Scientist: The target is the LexA repressor from an unclassified Marinomonas.

Target sequence: MSSAASMTNQRLDIARKFLSMPSSEQKWMEPAFENAALFHLQSALMGLLQEVKQAYHLSSEIDLLKLSQDAKSKQISIPVINELMELQANQSSWFSQLQHAFEASLKCHPNFYNAKQSNLIVSAVDDRSASMTYLNALTELTLRFREESSEY

Starting minibinder sequence: NKVTPDKLRDFFKDLQKDMRKIGGSYLKVPGVTADDVLNLDLDAVDFSDEEAVARAIFLFAPGGSN

Predicted complex (target, then binder):
């Protein structure tokens, strides 16, 4: 297993650990743990993109659009990149919802917390089952990519 | 079941062990080094203190804008 794949796997596992925390009587803990999980899911996505970059010898930085453009310039069709681009265009997809949830979680980023005690967020879309859906979808996509690329 | 300070300590110890396996390559919080996270003495942290718990979540969250 490549070093990049090991890092992706561990970020997904850490996200699962944060989402699996028992309920707390301290109401601020649950959204804080979910926000930490969203950070790890975003990091796992970057890990998946790193795996794709390595498997296809792409030159651009780790960014979905730039990797897509690099692949097109090299006349390479990369199924996982094409799928992520399609998901991003669909505002109701799990991928678009994950990106919106991660962006919303930035208000609970530790730098904001240290500057403002009241920056804990009770999100209207803060649903632990939704974050678990994102985790499972990203995990499944990652496994499909690895099977398709046979890069291991 | 109630989340207790001892359960929180165990959670962060397990997380710290997992992060040691991957090293500090994902730590991007300004002003926080890999050493600050991976070598933090979690037995010295007061997990009954809300501010201490919030700081632990901060230190173990990956990423942040540069």
């Amino acid at each position: 297993m490549s070093s990049a794949a090991s890092m992706t796997n561990q970020r997904l596992d850490i996200a699962r650990k944060f989402l699996s925390m028992p309920s707390s009587e301290q109401k601020w803990m649950e959204p804080a743990f979910e926000n930490a999980a969203l950070f790890h899911l975003q990091s796992a996505l970057m890990g998946l993109l790193q795996e794709v970059k390595q498997a296809y010898h792409l030159s651009s930085e780790i960014d979905l659009l730039k990797l897509s453009q690099d692949a097109k310039s090299k006349q390479i069709s990369i199924p996982v990149i094409n799928e992520l681009m399609e998901l991003q265009a669909n505002q109701s997809s799990w991928f678009s919802q994950l990106q919106h949830a991660f962006e919303a979680s930035l208000k609970c980023h530790p730098n904001f917390y240290n500057a403002k005690q009241s920056n804990l967020i009770v999100s209207a879309v803060d649903d632990r089952s939704a974050s678990m859906t994102y985790l499972n979808a990203l995990t499944e996509l990652t496994l499909r990519f690895r099977e398709e690329s046979s890069e291991y | 079941n109630k989340v207790t300070p001892d359960k929180l300590r165990d959670f962060f110890k397990d997380l710290q062990k997992d992060m040691r396996k991957i090293g500090g390559s994902y730590l991007k919080v300004p002003g926080v080094t890999a050493d600050d996270v991976l070598n933090l003495d979690l037995d010295a942290v007061d997990f009954s203190d809300e501010e201490a718990v919030a700081r632990a979540i901060f230190l173990f969250a990956p990423g942040g804008s540069n």

Colleague: All the structures and binding effects here are computed, not measured.

Scientist: If the starting binder acquires p.Pro62Ala, which way does binding move?

Colleague: Sharply upward, by prediction. The start has no reliable pose, while the variant docks with Ala62 grazing target Phe39. So light a contact suggests the benefit comes from removing proline, a helix breaker, from binder helix 3. This becomes the parent sequence.

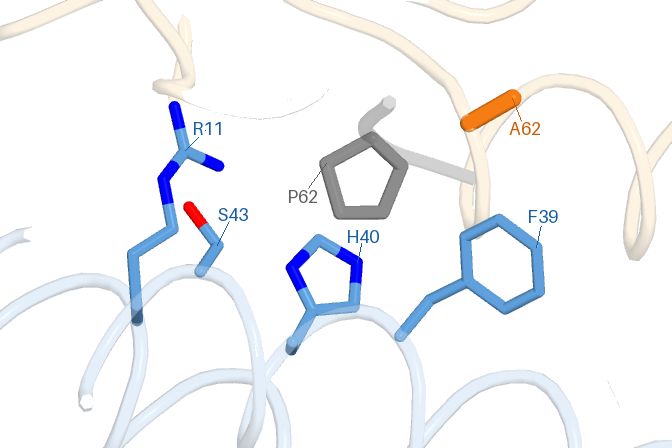
Binder p.Pro62Ala is shown with target Arg11, Phe39, His40 and Ser43, the old side chain gray, the new orange and the target residues blue. Each close-up shows one of several predicted models, with close polar atoms joined by dashes; the text counts only contacts that most of the models share.

Scientist: What does p.Glu50Pro with p.Ile57Met do?

Colleague: Decline, predicted to be large. In helix 3, Pro50 still meets target Trp28, but residue 57 trades that ring for target Phe18 and Ala36. Binder Asp14 also loses its salt bridge to target Lys17. Either substitution could be responsible.

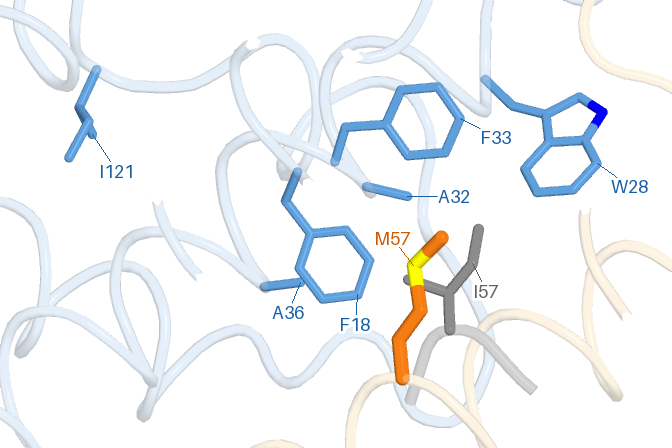
Binder p.Ile57Met is shown with target Phe18, Trp28, Ala32, Phe33 and Ala36.

Scientist: True or false: p.Met19Leu outperforms the parent sequence.

Colleague: False, they are predicted to tie, so the parent stays. Both hydrophobic side chains rest against target Ile14 from helix 1, apparently doing the same job.

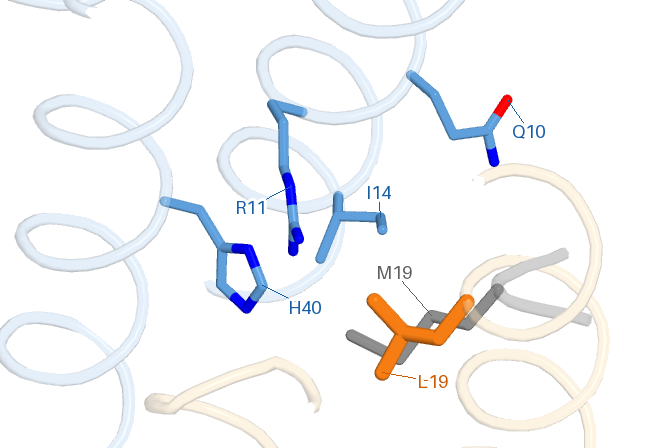
Binder p.Met19Leu is shown with target Gln10, Arg11 and Ile14.

Scientist: Should we expect p.Phe58Trp to improve the binder?

Colleague: Yes, improvement is expected, and it carries forward. This helix 3 residue keeps target His109 and exchanges target Tyr113 for Phe39, while binder Leu8 gains target Phe33. The larger ring may cover this aromatic patch better.

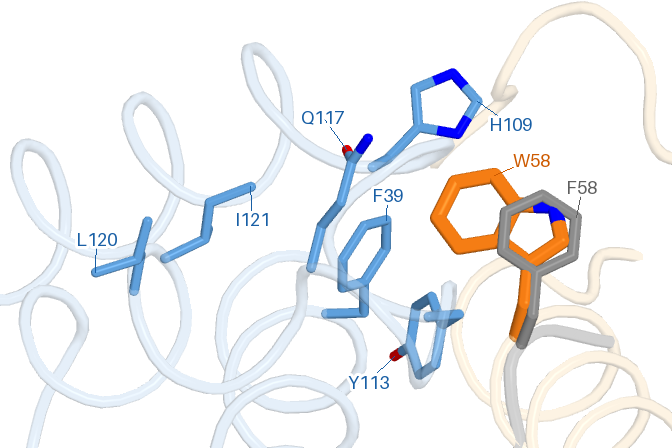
Binder p.Phe58Trp is shown with target Phe39, His109 and Tyr113.

Scientist: What happens to binding with p.Asn1Ser?

Colleague: It is predicted to stay put, and Asn1 remains. Either residue at the binder's tip only brushes target Pro22 and Ser23, so little seems to depend on it.

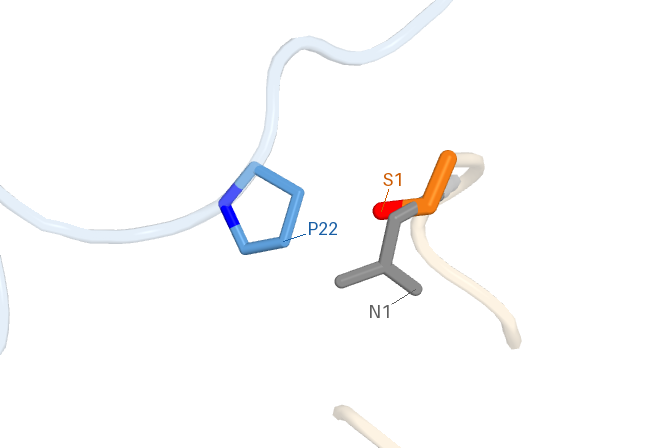
Binder p.Asn1Ser is shown with target Pro22.

Scientist: Say we combine p.Phe12Trp and p.Ile57Thr. Gain, loss or no real change?

Colleague: A large predicted loss. Trp12 in helix 1 adds target Phe33, but the smaller, polar Thr57 lets go of target Trp28, and binder Leu8 leaves Phe33. This variant cannot separate the two effects.

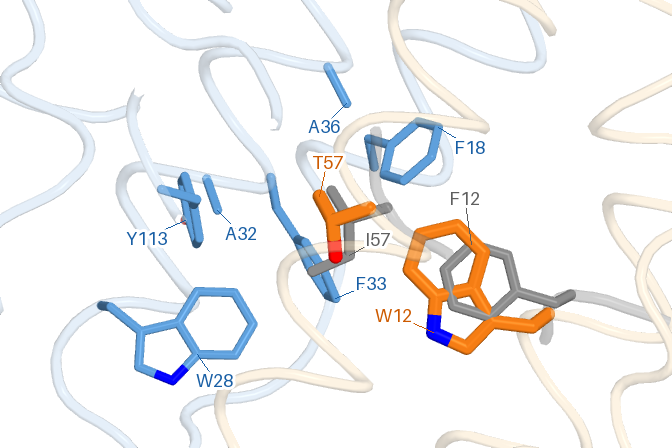
Binder p.Phe12Trp and p.Ile57Thr are shown with target Phe18, Trp28, Ala32 and Phe33.

Scientist: Which direction would p.Ala61Trp take binding?

Colleague: Steeply downward, as modelled. Ala61 in helix 3 sits against target Ala36 and Phe39. Tryptophan adds hydrogen bonds with target Asn35 and His40, but binder Leu8 and Phe12 lose target Phe33 and Phe18, respectively. Its bulk may lever helix 1 out of position.

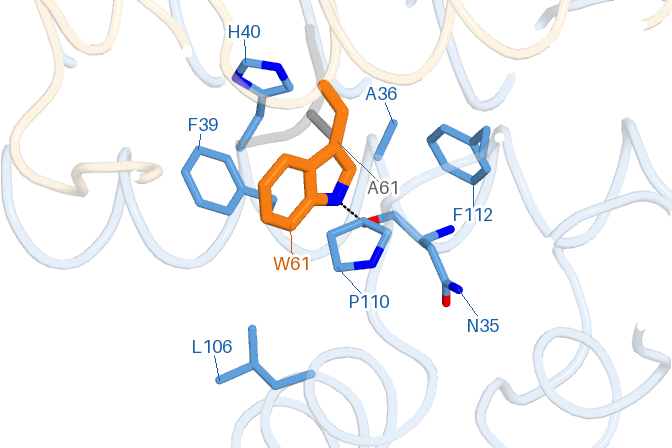
Binder p.Ala61Trp is shown with target Asn35, Ala36, Phe39 and His40.

Scientist: Give me a verdict on p.Phe60Val.

Colleague: Decline, and a large one in the prediction. The backbone hydrogen bond to target His40 survives and Val60 even gains target Phe18, but binder Val3 and Leu8 lose contacts. Perhaps the ring supports the binder's fold, or branched valine suits helix 3 poorly.

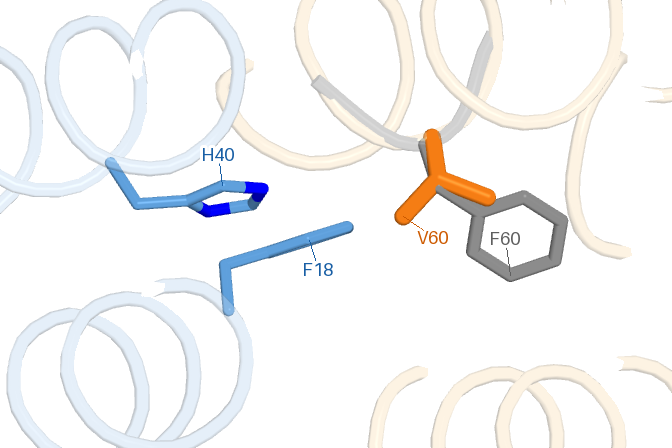
Binder p.Phe60Val is shown with target Phe18 and His40.

Scientist: True or false: p.Phe11Ser with p.Glu50Tyr beats the parent sequence.

Colleague: False, it is predicted to fall far short. Phe11 in helix 1 spans target Lys17, Phe18 and Met21, whereas serine reaches only Met21. Tyr50 adds hydrogen bonds to the target backbone at Tyr113 and Asn114. Lost hydrophobic coverage may outweigh those, though neither substitution is isolated.

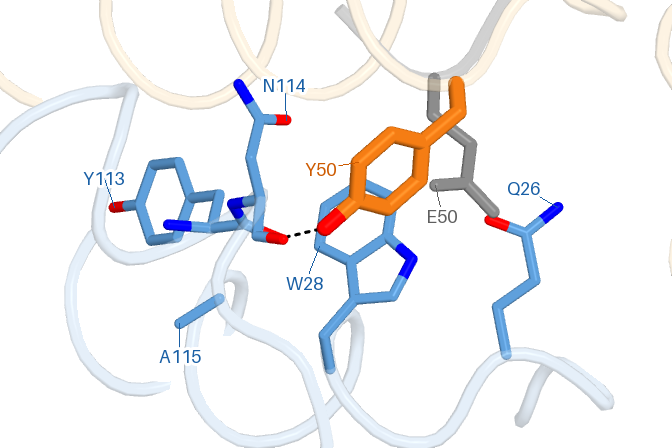
Binder p.Glu50Tyr is shown with target Gln26, Trp28, Tyr113 and Asn114.

Scientist: If we introduce p.Asn1Phe and p.Leu8Tyr, should the binder improve?

Colleague: No, expect a decline. Phe1 only skims target Ser23, and Tyr8 in helix 1 adds target Met21 and Met29. Binder Val3 loses its hold on target Ser23 and Ser24, so either larger residue may displace the N-terminal loop.

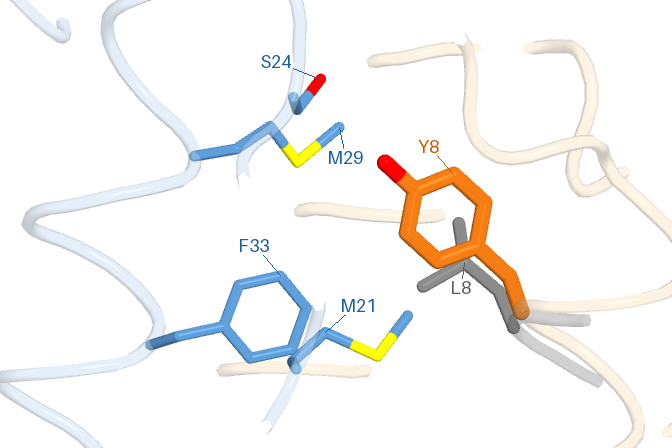
Binder p.Leu8Tyr is shown with target Met21, Ser24, Met29 and Phe33.

Scientist: What happens with p.Phe12Trp alone?

Colleague: Predicted binding drops a long way. The ring moves from target Phe18 to Phe33, and binder Lys2 loses its salt bridge to target Glu25. Tryptophan may be too large here, and it does this damage without Thr57.

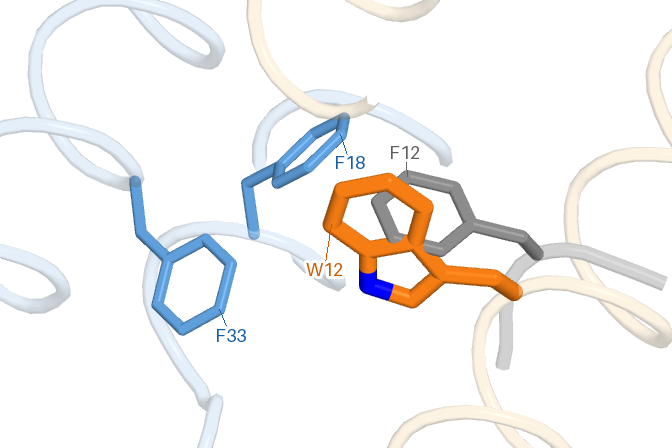
Binder p.Phe12Trp is shown with target Phe18 and Phe33.

Scientist: Suppose we pair p.Phe12Val with p.Ala54Val. Gain, loss or neither?

Colleague: A heavy computed loss. In the parent sequence, Phe12 meets target Phe18, and Ala54 in helix 3 meets target Trp28. The variant has no dependable pose, so contacts cannot explain the result.

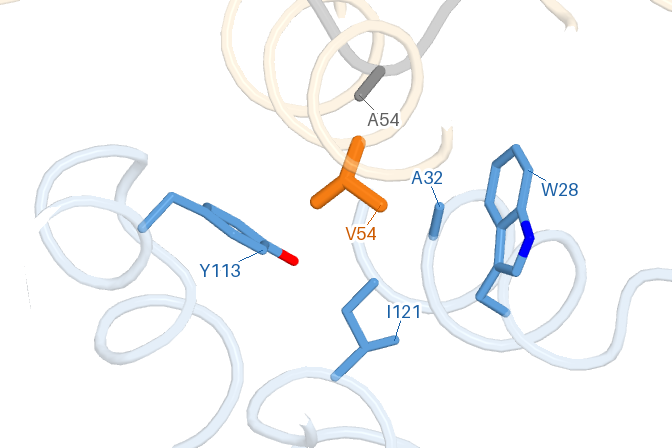
Binder p.Ala54Val is shown with target Trp28, Ala32 and Tyr113.

Scientist: Where does binding move if the parent sequence acquires p.Met19Leu and p.Ala61Gly?

Colleague: Upward, by prediction, and both carry forward. Leu19 settles against target Ile14, which methionine only grazes in this parent. Gly61 gives up packing against target Ala36 and Phe39 for a backbone hydrogen bond to His40, perhaps allowing a closer approach. Leucine's earlier tie hints that glycine matters, but that involves a different parent.

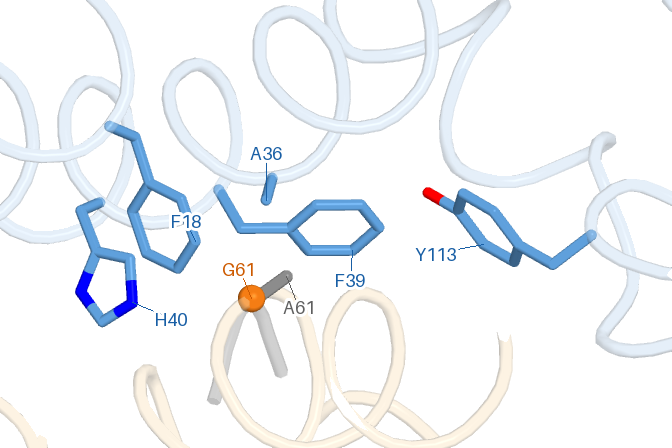
Binder p.Ala61Gly is shown with target Ala36, Phe39 and His40.

Scientist: Sum up p.Gly24Tyr with p.Gly64Asp.

Colleague: Decline, modelled as severe. Both glycines, in a loop and helix 3 respectively, hydrogen-bond through their backbones to target Arg11. Neither replacement does: Tyr24 finds no stable partner and Asp64 just brushes target Phe39. Either side chain could be disturbing the backbone's fit around the arginine.

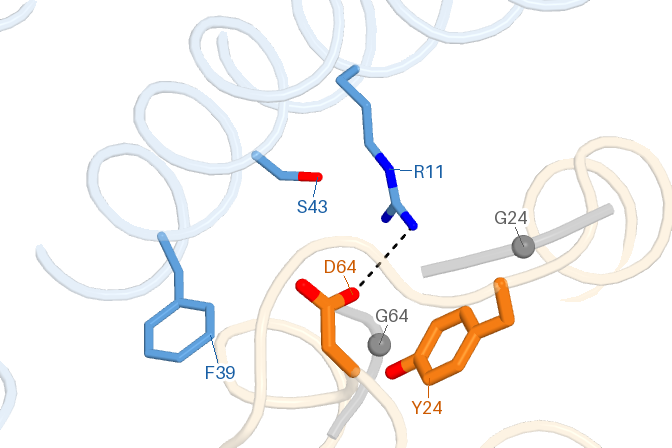
Binder p.Gly24Tyr and p.Gly64Asp are shown with target Arg11, Phe39 and Ser43, the old binder overlaid on the new pose.

Scientist: True or false: p.Leu15Tyr with p.Ile57Val outperforms the parent sequence.

Colleague: False, it is expected to do much worse. Tyr15 in helix 1 hydrogen-bonds to the target backbone at Lys17 but abandons Ile14, while the shorter Val57 loses target Trp28. Both plausibly cost hydrophobic packing, and the salt bridge from binder Asp14 also goes.

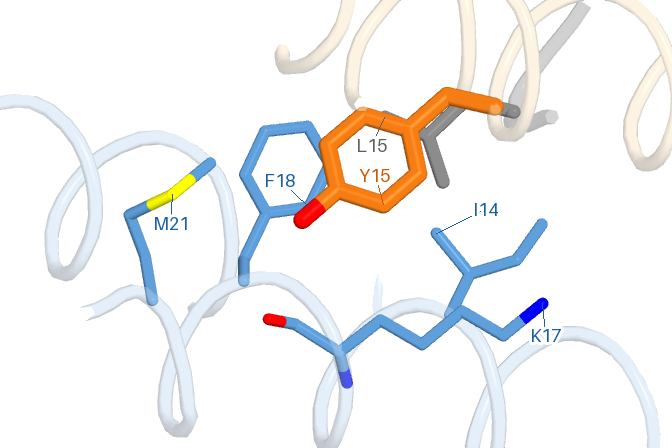
Binder p.Leu15Tyr is shown with target Ile14, Lys17 and Phe18.

Scientist: Should we expect improvement from p.Tyr26Met?

Colleague: No, expect no meaningful change, so Tyr26 stays. This loop position keeps target Met46 and Gly47, trading Met7 and Gln50 for Arg11 and a backbone hydrogen bond to Ser43. The exchanges seem to balance.

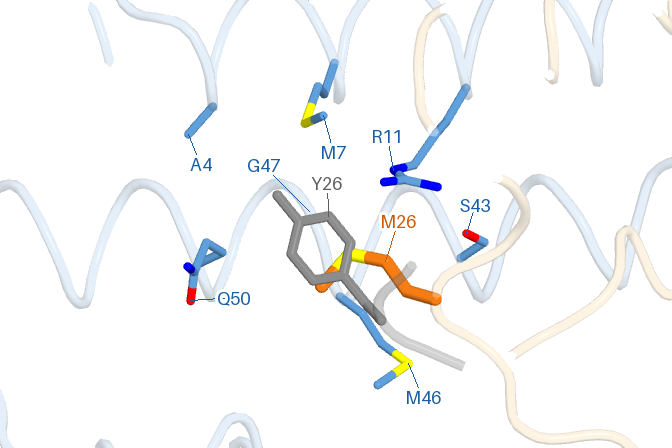
Binder p.Tyr26Met is shown with target Met7, Arg11, Ser43, Met46, Gly47 and Gln50.

Scientist: What happens in the p.Leu15Asn variant?

Colleague: Predicted binding falls sharply, and no reliable pose remains. Leu15 lies across target Ile14, Lys17 and Phe18, a largely greasy surface that polar asparagine probably suits poorly.

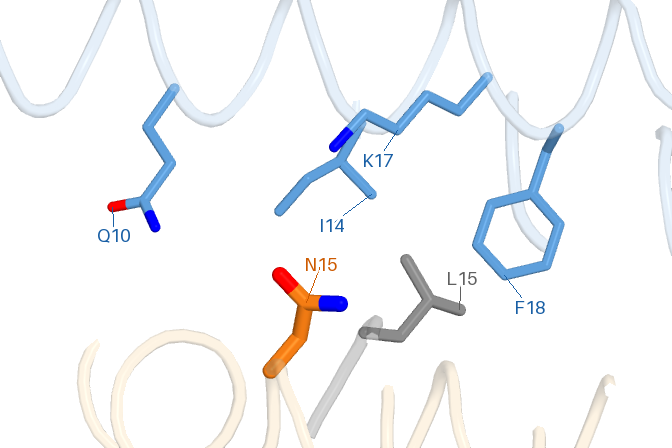
Binder p.Leu15Asn is shown with target Ile14, Lys17 and Phe18.

Scientist: Say we build in p.Ser65Tyr. Gain, loss or no real change?

Colleague: A predicted loss. From helix 3, tyrosine keeps target Phe39 and adds Gln42, Ser43 and Phe102. However, binder Trp58 loses target Tyr113, and binder Gly61 loses its bond to target His40. The ring may prop the helix away.

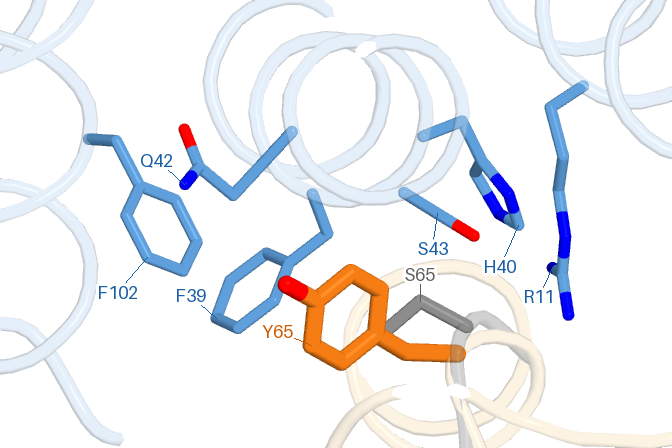
Binder p.Ser65Tyr is shown with target Phe39, Gln42, Ser43 and Phe102.

Scientist: And with p.Gly61Tyr, which way does binding go?

Colleague: Downward, the prediction says. Tyr61 lies against target Ala36 and Phe39 but gives up the His40 bond, and binder Gly64 loses target Arg11. As with tryptophan here, crowding is the likely cause.

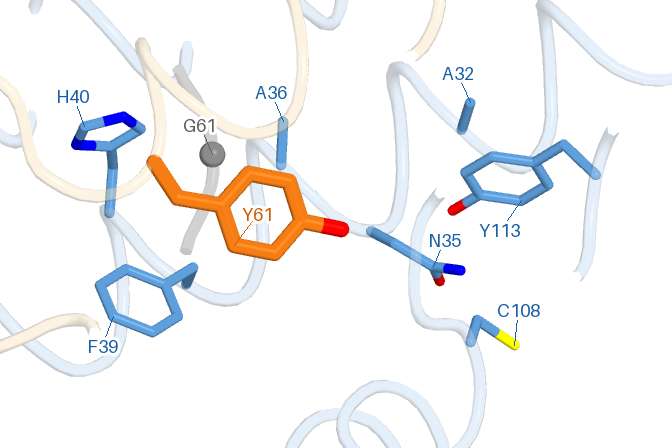
Binder p.Gly61Tyr is shown with target Ala36, Phe39 and His40.

Scientist: Which design comes out best overall?

Colleague: The one carrying p.Met19Leu, p.Phe58Trp, p.Ala61Gly and p.Pro62Ala. It is predicted to bind far better than the start, with a confidently modelled interface.

Final sequence: NKVTPDKLRDFFKDLQKDLRKIGGSYLKVPGVTADDVLNLDLDAVDFSDEEAVARAIWLFGAGGSN

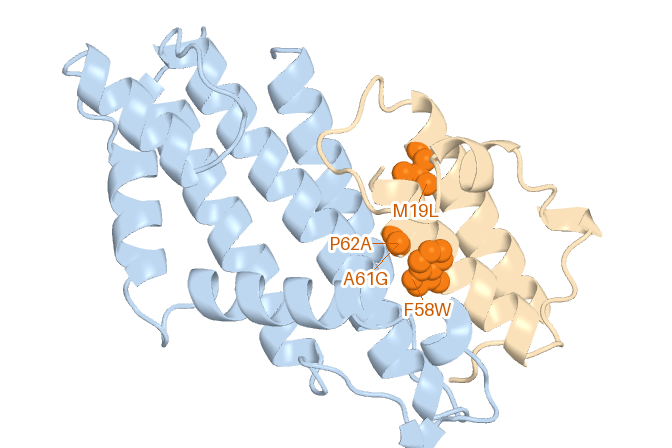
The whole final complex shows the target in pale blue and the binder in pale orange, with side chains that differ from the start as orange spheres.

Scientist: So what does this target want from a binder?

Colleague: The predictions favor hydrophobic side chains of well-matched size on two helices. In helix 1, binder Phe11, Leu15 and Leu19 together cover target Ile14, Phe18 and Met21, while binder Asp14 and Asp18 pair with target Lys17. In helix 3, binder Ile57 meets target Trp28, Ala32 and Phe33, and binder Trp58 ends up against target Pro110 and Tyr113. Leu15 and Trp58 have support from single substitutions, whereas Phe11 and Ile57 change only in pairs.

They also favor small binder residues at 61, 62 and 65, near target Phe39 and His40, phenylalanine at binder positions 12 and 60, and probably glycine at 24 and 64 beside target Arg11. Binder positions 1 and 26 tolerate some change. The predictions disfavor proline at 62, a polar residue at 15, tryptophan at 12, and bulky rings at 61 or 65, which add local contacts while losing others across the interface.